# Substitutions in an antibody Fv against an archaeal ParE toxin

A phenylalanine sits on a strand near the amino terminus of the target, the ParE toxin of an archaeal type II toxin-antitoxin system (parDE). Nearby helices mix leucines and alanines with charged side chains.

Target sequence: MSYALIFDQKALKFLESLPKELRERILEKAAAAKHNPIHFFERLEKRSDYKLRVGDYRVIADINHALKRIEVTLIDHRKKVYKKLPKEK

Starting antibody Fv: VH: EVQLVESGGGLVKPGGSLRLSCAASGFSFNVFAMHWVRQAPGKGLEWVSSINDEGDSTYYADSVKGRFTISRDNSGNSLFLQMNSLRVEDTAVYYCAREYLIYYTGGSYYFLDNWGQGTLVTVSS VL: QSVLTQTPSASGTPGQRVTISCSGSRSNIGSQPAYWFQQFPGAAPQLLIYRNNKRNSGVPARFSGSKSDTSASLAISGLRSEDEAHYYCAAYDDSLNGGVFGGGTKVTVL

The two are predicted to dock like this:
Amino acid sequence: MSYALIFDQKALKFLESLPKELRERILEKAAAAKHNPIHFFERLEKRSDYKLRVGDYRVIADINHALKRIEVTLIDHRKKVYKKLPKEK
Amino acid sequence: EVQLVESGGGLVKPGGSLRLSCAASGFSFNVFAMHWVRQAPGKGLEWVSSINDEGDSTYYADSVKGRFTISRDNSGNSLFLQMNSLRVEDTAVYYCAREYLIYYTGGSYYFLDNWGQGTLVTVSS
Amino acid sequence: QSVLTQTPSASGTPGQRVTISCSGSRSNIGSQPAYWFQQFPGAAPQLLIYRNNKRNSGVPARFSGSKSDTSASLAISGLRSEDEAHYYCAAYDDSLNGGVFGGGTKVTVL
Repeated sequence: MSYALIFDQKALKFLESLPKELRERILEKAAAAKHNPIHFFERLEKRSDYKLRVGDYRVIADINHALKRIEVTLIDHRKKVYKKLPKEK
Repeated sequence: EVQLVESGGGLVKPGGSLRLSCAASGFSFNVFAMHWVRQAPGKGLEWVSSINDEGDSTYYADSVKGRFTISRDNSGNSLFLQMNSLRVEDTAVYYCAREYLIYYTGGSYYFLDNWGQGTLVTVSS
Repeated sequence: QSVLTQTPSASGTPGQRVTISCSGSRSNIGSQPAYWFQQFPGAAPQLLIYRNNKRNSGVPARFSGSKSDTSASLAISGLRSEDEAHYYCAAYDDSLNGGVFGGGTKVTVL
């Protein structure tokens, strides 16, 4: 059974700023990763949230394995995304 | 290029059966929910059935429950609709369409963003 | 027996603005995004507007969507003869666990 994939408003707004082809690549990769999130998402160093790599972009998510939910909290270019992470996680 | 091609429509008598197929190509079929939507001649669109990406959750309109069965073969990139106990009112063009299973607090992101060309089912004596 | 209630027809002359309404409930448009589909005779429906007000790729800017409470609206500004088609609103319905459609609006260009 695959996980529920939910985007918060910040991540969604970033996706809508991208060209359609790139947006759909990110969405399709994220959808594929929810079938096996353990293999696709990597835990961030010294944090409890996770990242998914999609080309030059990173998808940051909270994953609740008990509820089978992936909540995408941030999407950005790999050179920018880590500076935007909340201090506490 | 995303393509969805329905087949299996035809003429059948009331009480008969048909099995519709939808061949998918140009995208990762196994990560999308799939839908059947029908349109009776000269009428509007009617949602019929859906199946999630893994095939373990299925939903049906009340008008077809117990008579129609949706299924998928992800290794063969195919969607199916088994239609039993057909009635004259099931006469319609049947479309398959895809849905991203991606949500936000206000609902799903894309819904039925690509459709097939449809296959005609005629139920007549 | 559409779950969503649409204006059955609308018409205008070239250059006019045409608005199509779609009325739903809390279980569909009130809690879910609205979508709009365009259908030309003999063809499959095509996604026109997604997530209330976003135009699909290739959709001209004269098409706009909006949502307020449990209702959605599609507007066509600067109406052209090629806009003559049927238009359907749609949404997920939480109580039915499935998609719901409006009955369709035939837009006629006079």

Residues are numbered sequentially along each chain, not by an antibody convention. All structures and outcomes here come from computation, and none has been checked by experiment. Each step is compared with the incumbent, the best design so far.

## Step 1: heavy-chain I102T + Y110R

In heavy-chain CDR-H3, Ile102 becomes a small polar threonine and Tyr110 a positively charged arginine. The starting Fv cannot be placed reliably on the target, so their original contacts are unknown.

The pair is predicted to be damaging and is dropped. Placement remains uncertain, and neither substitution can be singled out.

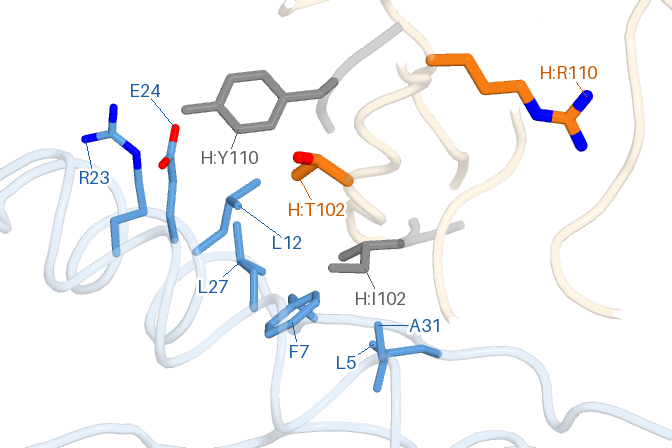
Heavy-chain I102T + Y110R, with old side chains gray, new ones orange and target residues, including Phe7, Leu12 and Leu27, blue. Throughout, dashed lines are the polar contacts of just the one model drawn; the text follows the consensus of the predictions, so the two can differ.

## Step 2: heavy-chain Y100Q

Heavy-chain Tyr100, also in CDR-H3 and without assignable partners, trades its aromatic ring for a flexible amide.

This is predicted to be damaging, so tyrosine stays. The modelled complex is too uncertain to supply a reason.

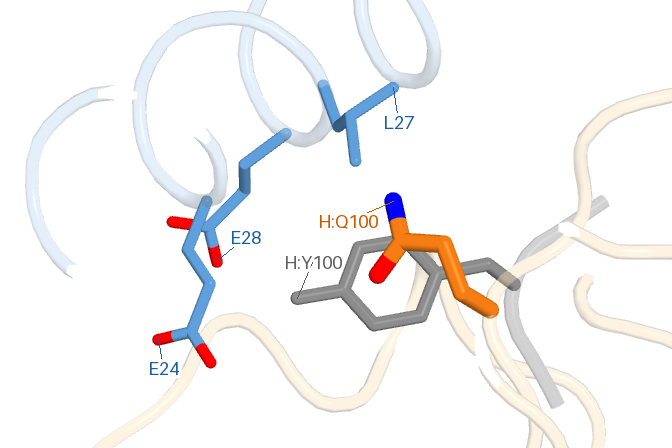
Heavy-chain Y100Q beside target Glu24, Leu27 and Glu28.

## Step 3: heavy-chain Y110F

Heavy-chain Tyr110, its contacts unknown, keeps its ring and loses only the hydroxyl.

The change is predicted to be damaging and is discarded. Both variants at this position lack the hydroxyl, which may therefore matter, but no dependable structure shows how.

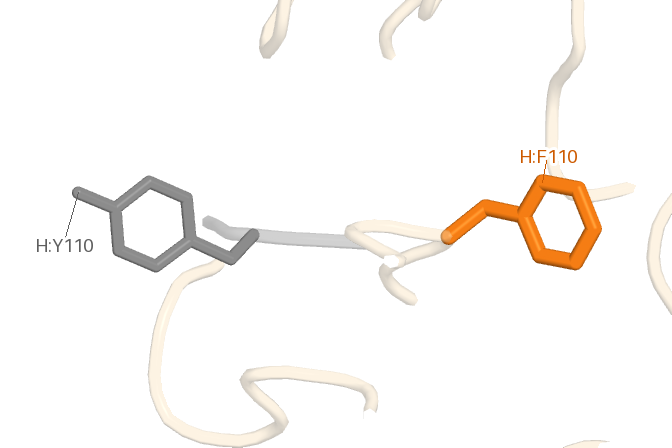
Heavy-chain Y110F, with the old binder overlaid on the new pose and no target residue near enough to draw.

## Step 4: heavy-chain D53N

In CDR-H2, heavy-chain Asp53, which has no established partner, becomes asparagine, similar in shape but uncharged.

Removing the charge is predicted to be damaging, and the starting design remains the incumbent. There are still no trustworthy contacts to interpret.

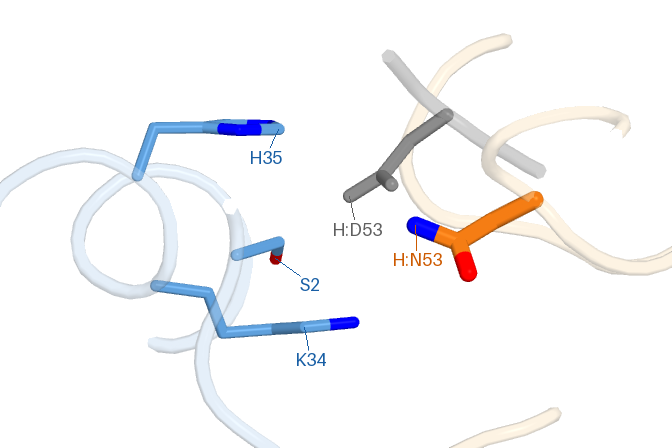
Heavy-chain D53N near target Ser2, Lys34 and His35.

## Step 5: heavy-chain Y103Q

Glutamine replaces heavy-chain Tyr103, another CDR-H3 aromatic whose contacts cannot be assigned.

The substitution is predicted to be highly advantageous and is carried forward. The Fv now takes a well-defined position, with the backbone of heavy-chain Gln103 hydrogen-bonded to the backbone of target Phe7. Tyrosine has the same backbone groups, so the benefit is probably indirect: a slimmer side chain may let the loop lie against the target strand.

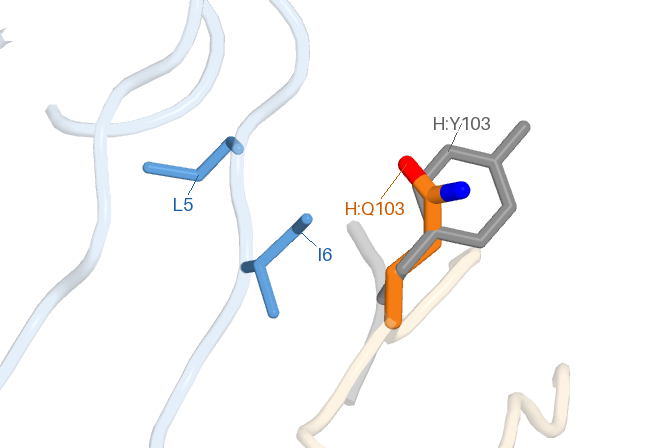
Heavy-chain Y103Q alongside target Leu5 and Ile6.

## Step 6: heavy-chain S57K + light-chain N56D

Heavy-chain Ser57 in CDR-H2, which has no persistent target contact, becomes lysine. Light-chain Asn56 in CDR-L2, which grazes target Arg23, becomes aspartate.

Together they are predicted to be strongly advantageous, and both join the incumbent. Light-chain Asp56 forms a salt bridge with target Lys20, while heavy-chain Lys57 finds no lasting partner. The new charge pair is a plausible explanation, although neither substitution is tested alone.

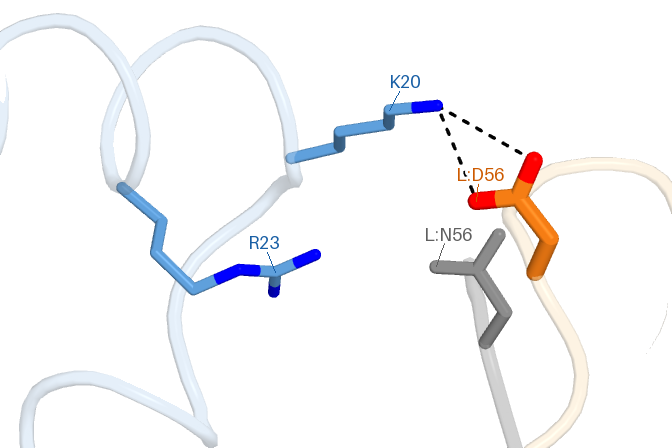
Light-chain N56D with target Lys20 and Arg23.

## Step 7: heavy-chain T105S

Heavy-chain Thr105 in CDR-H3 pairs backbone to backbone with target Phe7 and also hydrogen-bonds through its backbone to target Gln9. Serine retains the hydroxyl and removes a methyl group.

This small change is predicted to be severely damaging, so threonine stays. Serine holds no consistent target contact, although heavy-chain Gln103 gains a backbone bond with target Leu5. Heavy-chain Tyr109 loses its hydrogen bond to target Glu16 and instead rests against that residue and target Arg23. Threonine's branched side chain favors extended backbones and may keep the loop aligned with the strand.

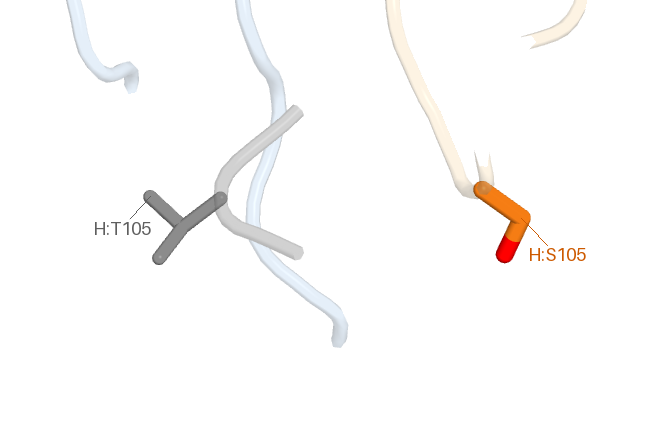
Heavy-chain T105S, with the old binder superimposed on the new pose and no target residue within drawing range.

## Step 8: heavy-chain Y104L

The ring of heavy-chain Tyr104 in CDR-H3 lies against target Phe7 and Leu12. Leucine offers a smaller, nonaromatic hydrophobic group.

The swap is predicted to be very damaging and is not kept. Leucine reaches the same residues, but heavy-chain Glu54 lets go of target His35, and heavy-chain Arg98 loses its salt bridge with target Glu24. New bonds to the backbone of target Ser2 and Leu5 suggest that the Fv shifts without the ring.

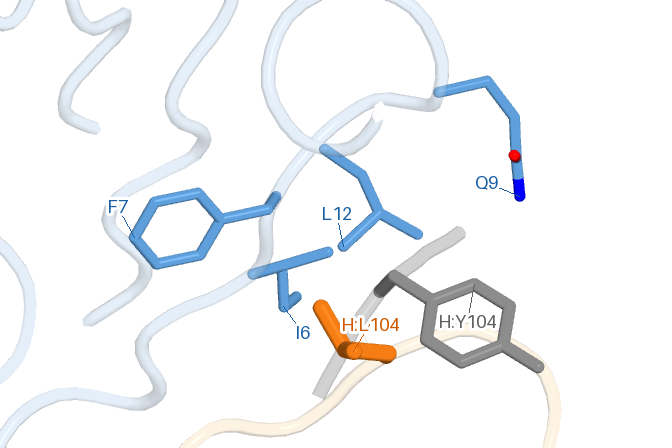
Heavy-chain Y104L among target Ile6, Phe7, Gln9 and Leu12.

## Step 9: heavy-chain D53N + light-chain Y50W

Heavy-chain Asp53, now salt-bridged to target Lys34 and hydrogen-bonded to target His35, again becomes asparagine. Light-chain Tyr50, a framework residue that brushes target Arg23, grows to tryptophan.

Predicted to be heavily damaging, the pair is set aside. Tryptophan presses against target Glu16 and Arg23, but asparagine keeps no stable contact, and heavy-chain Glu54 loses its hydrogen bond to target His35. A cost from the missing charge would agree with step 4, though tryptophan may also contribute.

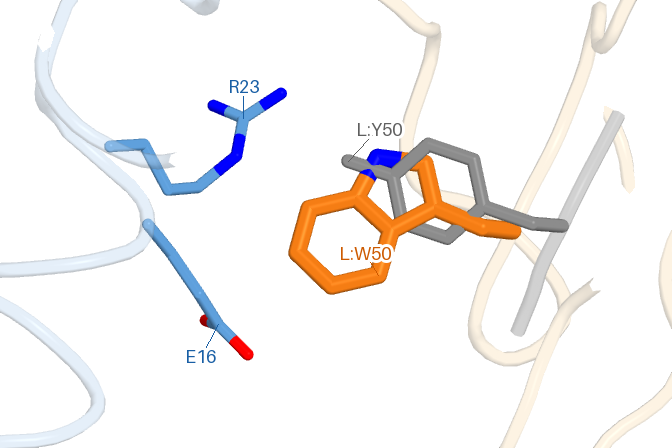
Light-chain Y50W next to target Glu16 and Arg23.

## Step 10: heavy-chain V31I

Heavy-chain Val31 in CDR-H1 nestles against target Ala31 and Ala32. Isoleucine lengthens it by one carbon.

The added bulk is predicted to be strongly damaging, and valine is retained. Isoleucine touches the same alanines plus target Glu28, while heavy-chain Ser28 stops packing against that glutamate. Alanines let a partner approach a helix closely, so a larger side chain may disturb an already snug fit.

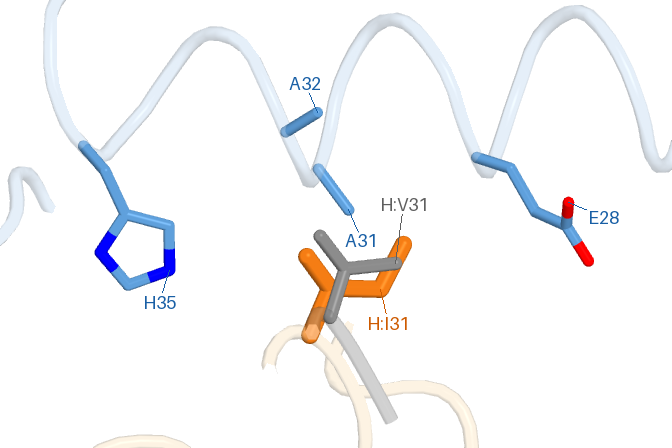
Heavy-chain V31I facing target Glu28, Ala31, Ala32 and His35.

## Step 11: light-chain R51Y

Light-chain Arg51 in CDR-L2 forms a salt bridge with target Glu16. A neutral tyrosine takes its place.

This is predicted to be damaging, leaving the incumbent unchanged. Tyrosine only skims the glutamate. Light-chain Lys54 now lies against target Glu16 and heavy-chain Tyr104 against target Gln9, but this packing apparently cannot replace the charge pair.

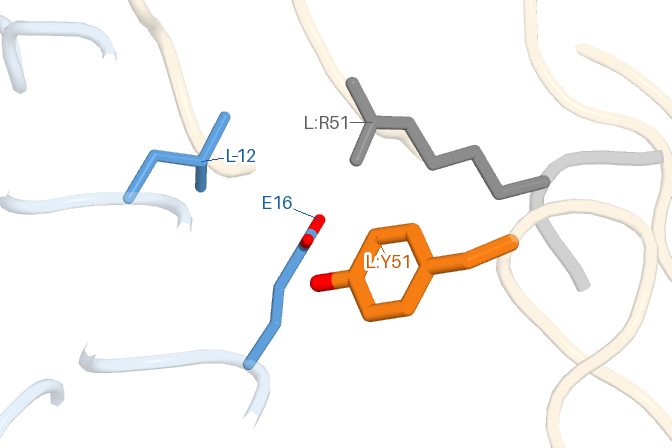
Light-chain R51Y near target Leu12 and Glu16.

## Step 12: heavy-chain F27D + I102N

Heavy-chain Phe27 in CDR-H1, in marginal contact with target Glu28, becomes aspartate. Heavy-chain Ile102, which rests on target Leu27, becomes asparagine.

The combination is predicted to be severely damaging and is dropped. The Fv no longer has a reliable placement. Asparagine may suit a hydrophobic surface poorly, as may threonine in step 1, while aspartate could repel the target glutamate or unsettle its own loop. These effects cannot be separated.

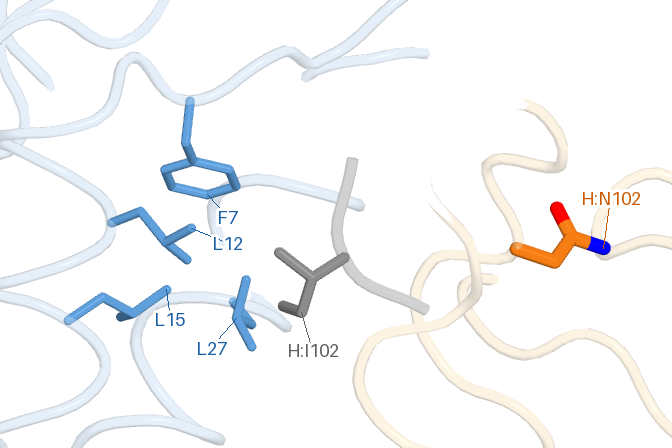
Heavy-chain I102N, with the variant overlaid on the earlier design's pose, beside target Phe7, Leu12, Leu15 and Leu27.

## Step 13: heavy-chain S28A + Y109S

Heavy-chain Ser28 in CDR-H1, which touches target Glu28 and hydrogen-bonds to it through backbone and side chain, becomes alanine. Heavy-chain Tyr109 in CDR-H3, hydrogen-bonded to target Glu16, becomes serine.

Shortening both is predicted to be highly damaging, and neither change is kept. Alanine scarcely reaches target Glu28, and the new serine merely grazes target Leu12. CDR-H3 also loses contacts with target Ile6, Phe7 and Gln9. Each substitution withdraws a hydroxyl from a glutamate, so either could be responsible.

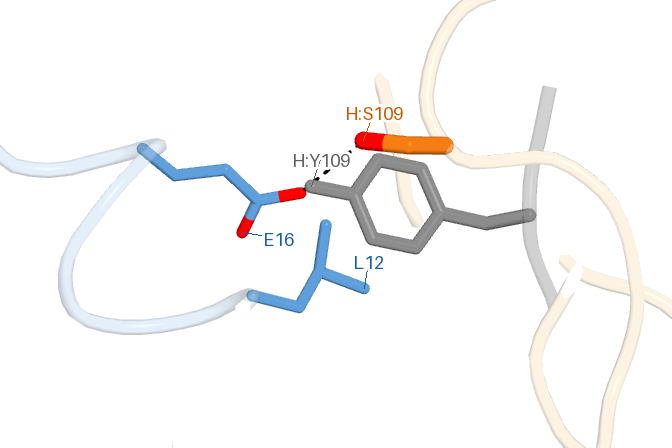
Heavy-chain Y109S with target Leu12 and Glu16, the old binder superimposed on the new pose.

## Step 14: heavy-chain F32Y

Heavy-chain Phe32 in CDR-H1 leans on target Glu28. Tyrosine adds a hydroxyl to the ring's tip.

The addition is predicted to be advantageous and enters the incumbent. The ring keeps its packing and now hydrogen-bonds to target Glu28, which heavy-chain Val31 also contacts. The gain probably comes from giving the carboxylate a donor while preserving the existing fit.

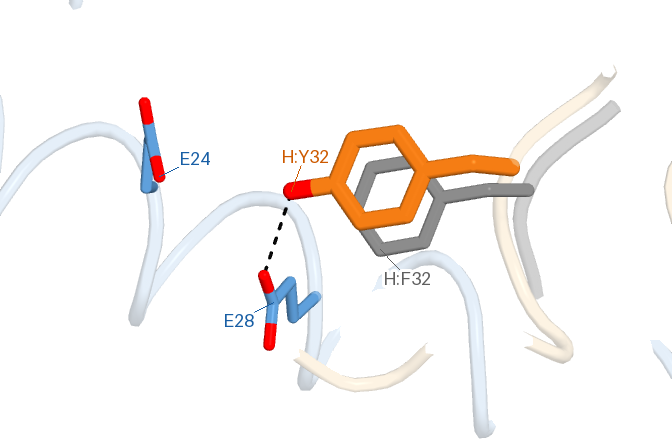
Heavy-chain F32Y beside target Glu24 and Glu28.

## Step 15: light-chain Y50F

Light-chain Tyr50, in glancing contact with target Arg23, loses its hydroxyl to become phenylalanine.

This is predicted to be very damaging, so the incumbent stands. The local contact is unchanged and does not explain the result. Farther away, heavy-chain Glu54 and Tyr100 gain contacts, while heavy-chain Ser28, Val31 and Ile102 lose contacts with target Glu28, Ala32 and Leu27, respectively. The hydroxyl, also absent from the tryptophan in step 9, may indirectly support the loops' arrangement.

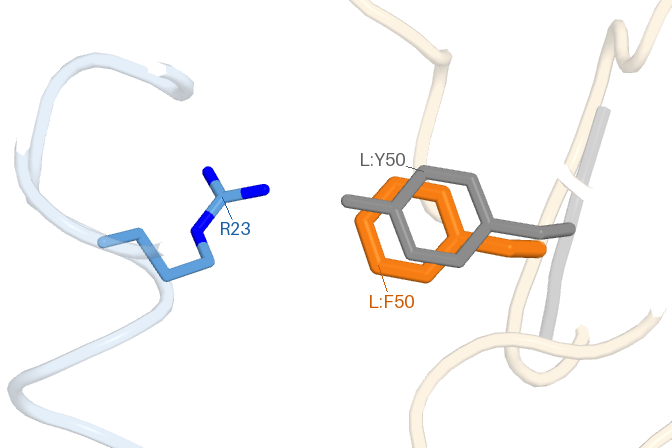
Light-chain Y50F next to target Arg23.

## The final design and what the target wants

The best design carries heavy-chain F32Y + S57K + Y103Q and light-chain N56D. Together they are predicted to be highly advantageous over the start, with a confidently modelled interface.

Final sequence: VH: EVQLVESGGGLVKPGGSLRLSCAASGFSFNVYAMHWVRQAPGKGLEWVSSINDEGDKTYYADSVKGRFTISRDNSGNSLFLQMNSLRVEDTAVYYCAREYLIQYTGGSYYFLDNWGQGTLVTVSS VL: QSVLTQTPSASGTPGQRVTISCSGSRSNIGSQPAYWFQQFPGAAPQLLIYRNNKRDSGVPARFSGSKSDTSASLAISGLRSEDEAHYYCAAYDDSLNGGVFGGGTKVTVL

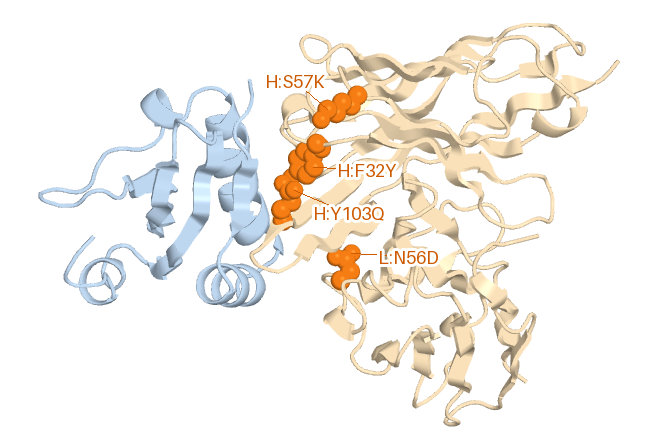
The whole final complex, with the target pale blue, the binder pale orange and side chains that differ from the start as orange spheres.

The predictions favor a CDR-H3 that pairs its backbone with target Phe7, using glutamine rather than tyrosine at heavy-chain position 103 and threonine rather than serine at 105. Large side chains cover the adjoining hydrophobic surface: heavy-chain Tyr104 on target Phe7 and Leu12, heavy-chain Ile102 on target Phe7 and Leu27, and heavy-chain Tyr100 on target Leu27.

Around this center, they favor complementary charges and hydrogen bonds. Target Glu28 takes hydroxyls from heavy-chain Ser28 and Tyr32, with the compact heavy-chain Val31 alongside. Target Glu16 pairs with light-chain Arg51 and heavy-chain Tyr109, target Glu24 with heavy-chain Arg98, target Lys20 with light-chain Asp56, and target His35 with heavy-chain Glu54.

The predictions disfavor enlarging heavy-chain Val31, giving up the ring of heavy-chain Tyr104, or neutralizing light-chain Arg51. They also favor keeping heavy-chain Asp53 and Tyr110 and light-chain Tyr50, where even conservative substitutions are computed to be costly, although none is a main contact in the final model.